User: The target is a response regulator transcription factor from Peptostreptococcaceae, possibly just one domain of it.

Target sequence: MKNILIVEDDTILNHGICFNLNADGFNVIPVYNLNDAREILKENNINLIILDVNLPDGNGFEFCKEIRQVSNIGILFLTACDMETDIIKGFKLGADDYITKPFSINILTQRVGG

Starting minibinder: SLDFSGYSAAELREIKRESSIMIKENLQLFPYVEAAYKASGGDKGFLRIMEKIRDAVAYYIEVILEVRAELRRQAAQ

Predicted structure:
């Protein structure tokens, strides 16, 4: 079972993402701010973080830098763009994504849901 | 990807709000359909509805993310 931490303060958006990833067989933990994300990481084995840039208690890019000092957990940023975002890449490489491309849920579902 | 470049900020915020409502309503509906699916012994009609709910949620997530990106682009001008 792959464990994903989702850090997004829009609760409906967060739960929608959780719903689709859970349907694809991932164990998904939602948090709504960076302080709670830190607590989850202390006590859980997380394989991937899906991370919004703007959070009520800080900046996701700075959090990514913070995590990279002590971990190589995959990090994917939750933004839109026409470029591919590859959660498979995050899981497969585990350590290579310091800053990732915008996330597309449809591409994620197709690439991972196999 | 979706293209929201022709919309005003007010229109974009309205689209985002309506998309959040659609996600919420689909999430609220899903367990009801899932219970009906189980009670039916696995009827394919309910399975198809569950897949449509998943597809709708995925679609409205994408809409919200694209609208947020366009709102950010407009704010930077």
């Amino acid at each position: 079972m792959k464990n994903i931490l989702i850090v997004e303060d829009d609760t409906i958006l967060n739960h929608g993402i959780c719903f689709n990833l859970n349907a694809d067989g991932f164990n998904v933990i939602p948090v709504y701010n960076l302080n709670d994300a830190r607590e989850i990481l202390k006590e859980n084995n997380i394989n991937l973080i899906i991370l919004d840039v703007n959070l009520p208690d800080g900046n996701g890019f700075e959090f990514c830098k913070e995590i990279r000092q002590v971990s190589n957990i995959g990090i994917l940023f939750l933004t839109a763009c026409d470029m591919e975002t590859d959660i498979i890449k995050g899981f497969k490489l585990g350590a290579d994504d310091y800053i990732t491309k915008p996330f597309s849920i449809n591409i994620l579902t197709q690439r991972v849901g196999g | 990807s979706l293209d929201f470049s022709g919309y005003s900020a007010a229109e974009l915020r309205e689209i985002k709000r309506e998309s959040s409502i659609m996600i919420k309503e689909n999430l609220q509906l899903f367990p009801y359909v899932e219970a009906a699916y189980k009670a039916s012994g696995g009827d394919k009609g309910f399975l198809r509805i569950m897949e449509k709910i998943r597809d709708a949620v995925a679609y409205y997530i994408e809409v919200i993310l694209e609208v947020r990106a366009e709102l950010r682009r407009q704010a930077a001008q």

Expert: All structures and binding effects here are model predictions, so experiments might show something different.

User: Binder K24 touches the target's I12, I61 meets its L13, G16 and I17, and R68 forms salt bridges with its E8 and D52. Would a K24->M, I61->W, R68->Y mutant lose grip?

Expert: Yes, its predicted grip loosens sharply, and no reliable pose emerges. Tryptophan may crowd the target's helix, and tyrosine cannot replace the salt bridges. The starting sequence remains the working design.

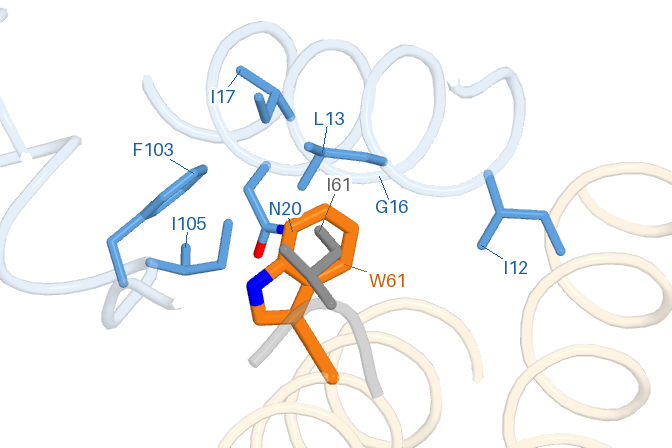
I61->W near target L13, G16 and I17, with the old side chain gray, the new one orange and target residues blue. Each close-up shows one of several predicted models, with close polar atoms joined by dashes; the discussion ignores those that don't recur across predictions.

User: Binder R54 lies against target F19 and A23 and pairs with D24, while M22 and E62 have no steady partners. Briefly: M22->E, R54->E, E62->M and binding?

Expert: They improve it in the prediction, and all three enter the working design. E54 keeps F19 and A23 but loses the salt bridge, and both E54 and binder A58 gain backbone hydrogen bonds with target N20. Positions 22 and 62 still make no steady contact. The new bonds may outweigh the lost pairing, though no change is tested alone.

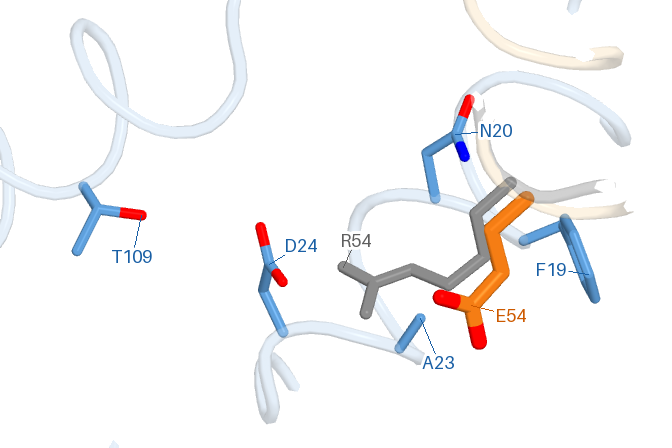
R54->E beside target F19, N20, A23 and D24.

User: Binder K24 touches target I12, L65 touches L78, and R68 pairs with E8 and D52. After K24->D, L65->M and R68->K, does binding go down?

Expert: Yes, predicted binding goes down, so these are dropped. Every partner is retained, and M65 adds target T79, so the contacts don't explain the loss. Lysine may bridge two carboxylates less well than arginine's broad guanidinium group.

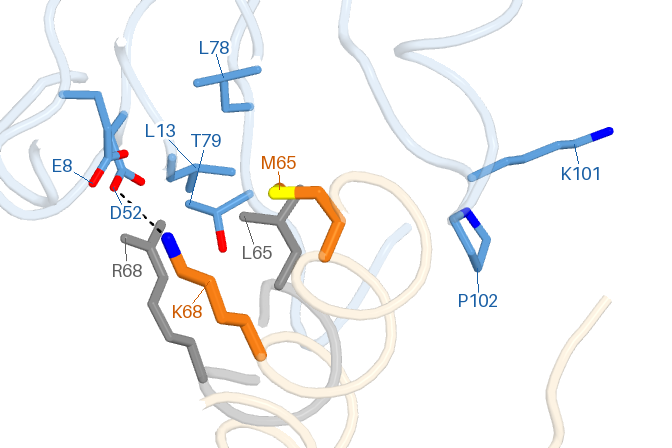
L65->M and R68->K among target E8, D52, L78 and T79.

User: On the binder's first helix, I23 meets target I12, L27 covers H15 and F19, and F30 touches F19. Could I23->L, L27->V and F30->W cost some grip?

Expert: Yes, the modelled grip loosens greatly, and the working design stands. L23 adds target G16 and W30 keeps F19, but V27 misses H15. Both N20 hydrogen bonds disappear, as does E54's contact with A23. Repacking around F19 may unsettle the binder's second helix.

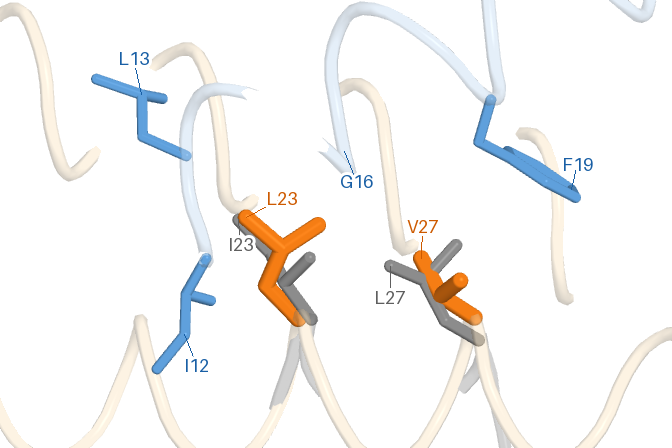
I23->L and L27->V near target I12, G16 and F19, with the old binder laid onto the new pose.

User: What is the net effect of K24->R, L27->Q and R68->W, at the binder positions facing target I12, H15 and F19, and the E8 and D52 pair?

Expert: A large predicted loss, without a dependable pose, so none is kept. Glutamine brings a polar group to an aromatic patch, while tryptophan leaves two acids without their positive partner. Either could be responsible.

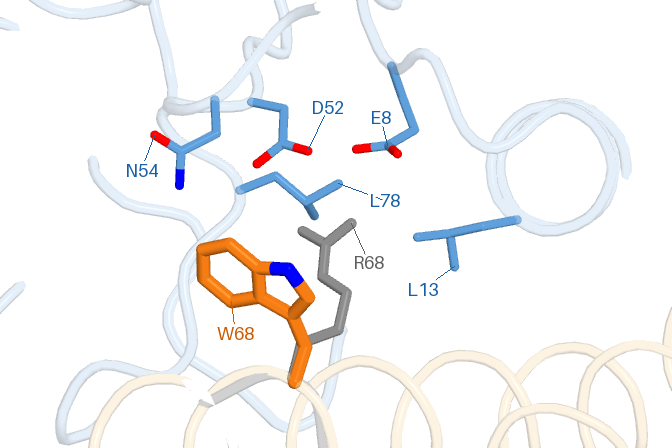
R68->W near target E8 and D52, with the mutant laid onto the earlier pose.

User: Binder L27 touches target H15 and F19, F30 shares F19, and M62 has no steady contact. Do you estimate that L27->N, F30->M and M62->I strengthen, weaken or preserve binding?

Expert: They weaken it greatly, by this estimate, and are discarded. The model cannot place the binder with confidence. A short polar asparagine and a flexible methionine probably cover F19 less well than leucine and an aromatic ring.

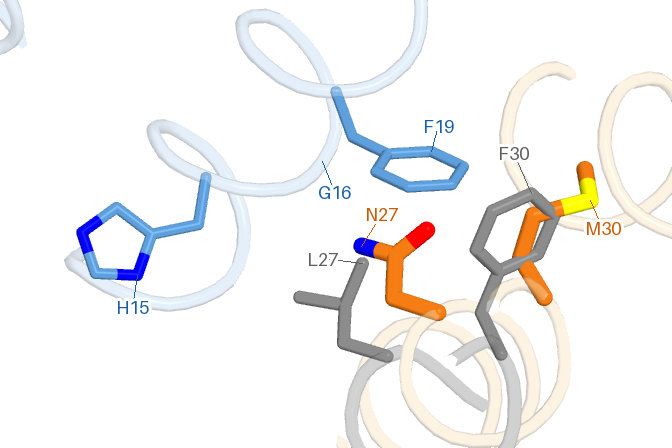
L27->N and F30->M beside target H15, G16 and F19.

User: Binder L27 meets target H15 and F19, E54 meets F19 and A23, and both E54 and A58 bond to N20. Would L27->V, E54->L and A58->L lose grip?

Expert: Yes, the computed grip loosens sharply, so the working design stays. V27 and L54 keep their partners, but the pose shifts and L58 touches target F103 instead of bonding to N20. Leucine may be too bulky for that close approach.

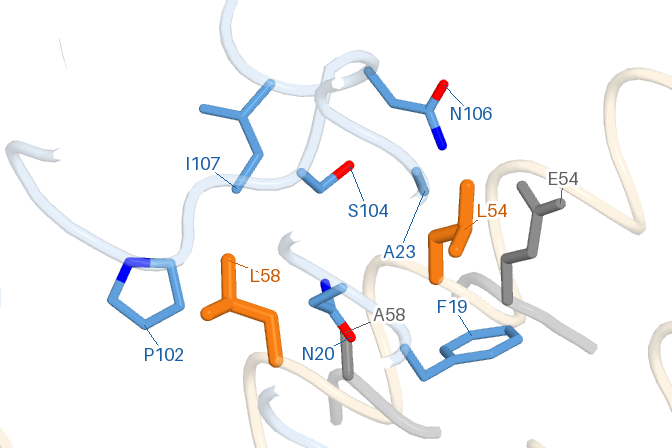
E54->L and A58->L near target F19, N20 and A23.

User: Binder K16 pairs with target D10, F30 touches F19, and V57 sits over G16 and F19. Briefly: K16->R, F30->W, V57->F and binding?

Expert: They severely impair predicted binding and are dropped. R16 loses D10. Both new rings keep the old contacts, but binder I53 leaves F19, and E54 loses N20 and A23. The extra bulk plausibly props the helices apart.

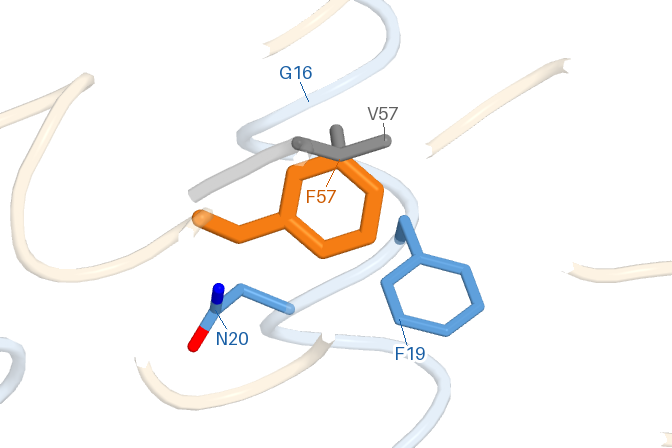
V57->F beside target G16, F19 and N20.

User: Binder L27 covers target H15 and F19, I61 meets L13, G16 and I17, and E66 grazes K101. After L27->A, I61->V and E66->R, does binding go down?

Expert: Yes, it falls steeply in the model, and the mutant is set aside. A27 and R66 have no steady partners, V61 misses I17, and binder S20 replaces K24 against target I12. Alanine probably leaves a gap over F19, though the blame may be shared.

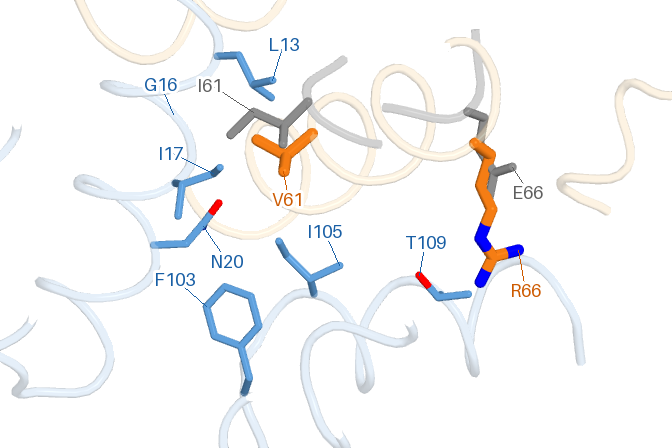
I61->V and E66->R, shown with target L13, G16 and I17.

User: Binder I21 and K52 have no steady partners, while I61 touches target L13, G16 and I17. Could I21->A, K52->E and I61->V cost some grip?

Expert: No, the predicted grip tightens, and this becomes the working design. The pose shifts, V61 reaches all three partners, and A21 and E52 stay out of steady contact. The contacts don't explain the gain, but valine evidently can fit, suggesting that the previous mutant suffered from its other changes or their combination.

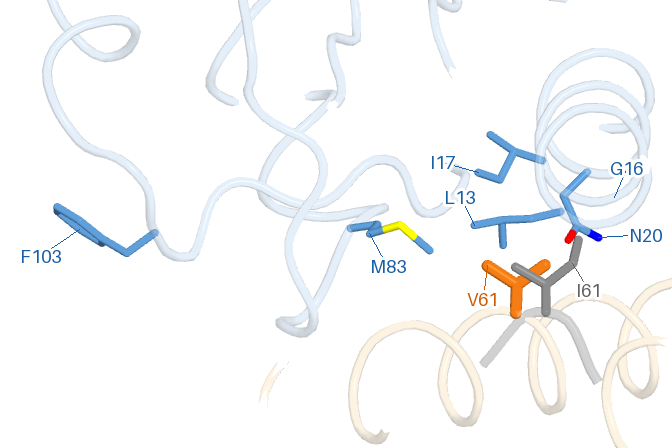
I61->V beside target L13, G16 and I17.

User: Binder E54 touches target F19 and A23 and bonds to N20, while E18 and M62 lack steady contacts. What is the net effect of E18->R, E54->F and M62->E?

Expert: A net predicted loss, so they are not kept. F54 retains F19 and A23, and R18 stays unpaired. In a shifted pose, binder E62, E66 and A69 reach target F103, P102 and A80, respectively. These additions apparently cannot offset losing both N20 bonds and the salt bridge to D10.

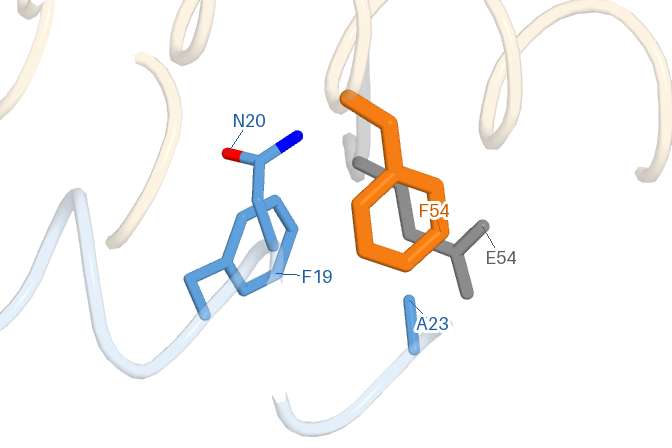
E54->F beside target F19, N20 and A23.

User: Binder L27 meets target H15 and F19, L65 meets L78 and A80, and E66 brushes A80. What is your estimate for L27->N, L65->F and E66->P?

Expert: Much weaker binding, by this estimate, leaving the working design unchanged. The pose moves, and F65 adds target L13 and I17, but N27 loses H15 and P66 has no steady contact. Proline, lacking a backbone NH, may also distort the second helix.

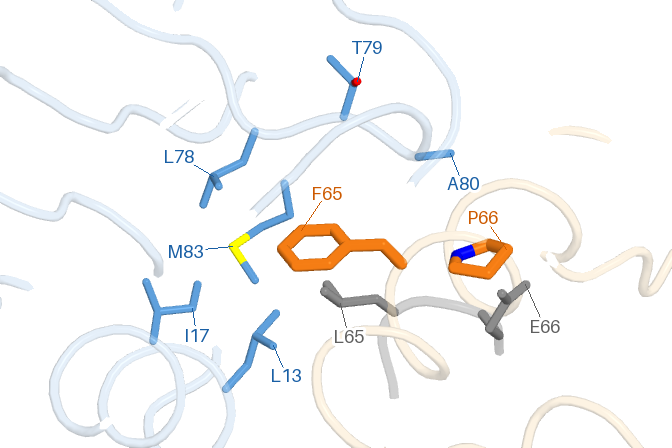
L65->F and E66->P near target L13, I17, L78 and A80.

User: Binder E54 contacts target F19, N20 and A23, L65 contacts L78 and A80, and E66 skims A80. Would E54->N, L65->F and E66->Q lose grip?

Expert: Yes, its modelled grip loosens, so it is dropped. N54 adds a hydrogen bond to N20 but loses A23. F65 trades A80 for target L13, I17 and F103, and Q66 grazes E84. The pose shifts and binder V61 loses I17, so the ring may be displacing a useful neighbour.

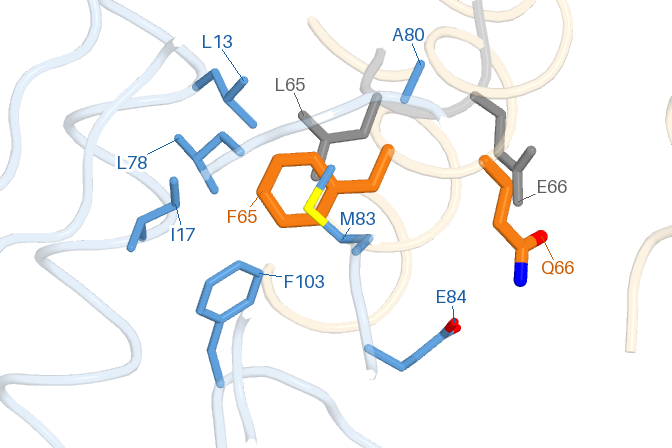
L65->F and E66->Q among target L13, I17, L78, E84 and F103.

User: Binder V57 covers target G16 and F19, A58 bonds to N20, and L65 touches L78 and A80. Briefly: V57->R, A58->N, L65->E and binding?

Expert: They badly impair it in the prediction, with no trustworthy pose, and none is carried forward. Burying two charges against nonpolar surfaces would likely be costly, since both must shed water.

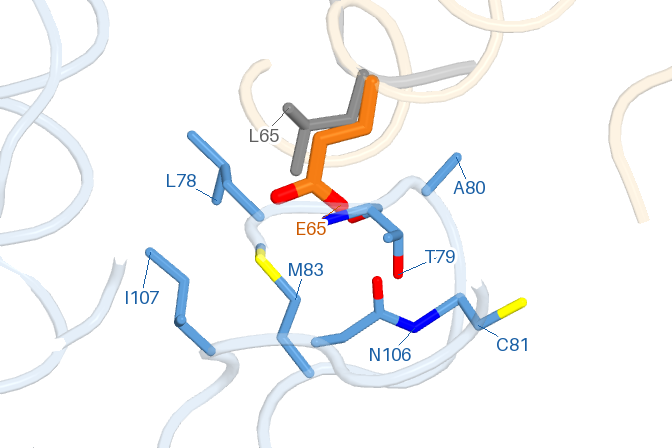
L65->E near target L78, T79 and A80, with the mutant laid onto the earlier pose.

User: Binder F30 touches target F19, A58 bonds to N20, and R72 now pairs with D52. After F30->T, A58->V and R72->H, does binding go down?

Expert: Yes, computed binding drops sharply, and the working design holds. The pose shifts, T30 still touches F19, and V58 meets N20 without the hydrogen bond. H72, shorter and mostly neutral, loses D52, while binder K16 loses D10. Losing these polar links together probably matters.

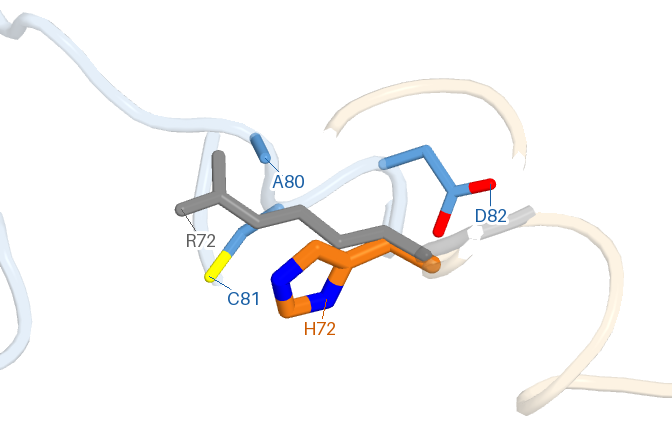
R72->H near target A80, C81 and D82, with the old binder laid onto the new pose.

User: Binder S20 grazes target I12, L27 covers H15 and F19, and V61 meets L13, G16 and I17. Could S20->A, L27->P and V61->L cost some grip?

Expert: Yes, the predicted grip loosens greatly, with no credible pose, so these are discarded. Proline may kink the first helix just where it meets F19, obscuring the other changes' effects.

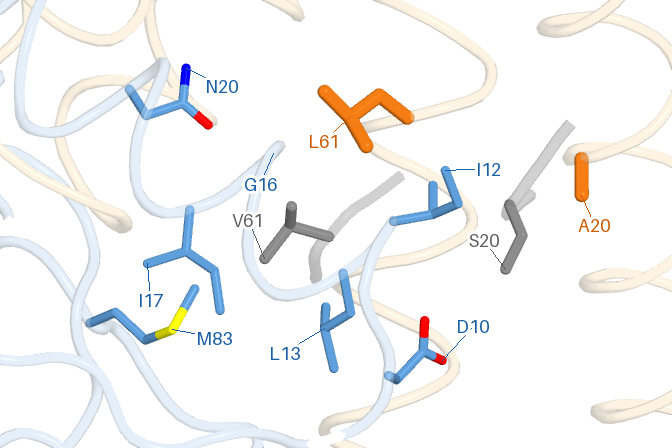
V61->L and S20->A near target I12, L13, G16 and I17, with the mutant laid onto the earlier pose.

User: Which design comes out best, and what does this target want?

Expert: The best carries I21->A, M22->E, K52->E, R54->E, I61->V and E62->M. It has a confidently modelled interface and is predicted to bind far better than the start.

Its sequence: SLDFSGYSAAELREIKRESSAEIKENLQLFPYVEAAYKASGGDKGFLRIMEEIEDAVAYYVMVILEVRAELRRQAAQ

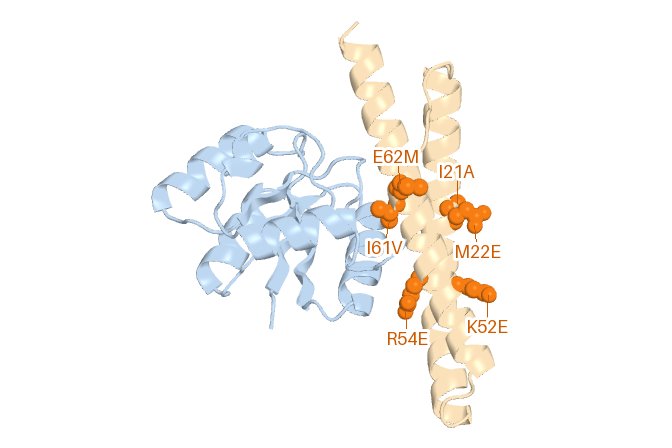
The final complex, with the target pale blue, the binder pale orange and changed side chains as orange spheres.

The predictions favor two binder helices with close-fitting nonpolar side chains, although changes always come in groups, so individual preferences are inferences. Binder L27, F30, I53 and V57 surround target F19, and every mutant replacing L27 fares far worse. Binder I23 and K24 cover target I12, V61 and I64 meet L13, and L65 rests on L78 and A80.

Around that core, the predictions favor E54 and a small A58 for backbone hydrogen bonds with target N20. They also favor positive partners for the target's acids: binder K16 for D10, R68 for E8 and D52, and R72 for D52. They disfavor larger aromatic rings in the core, short or polar residues at 27, charges at 57 and 65, and proline within either helix.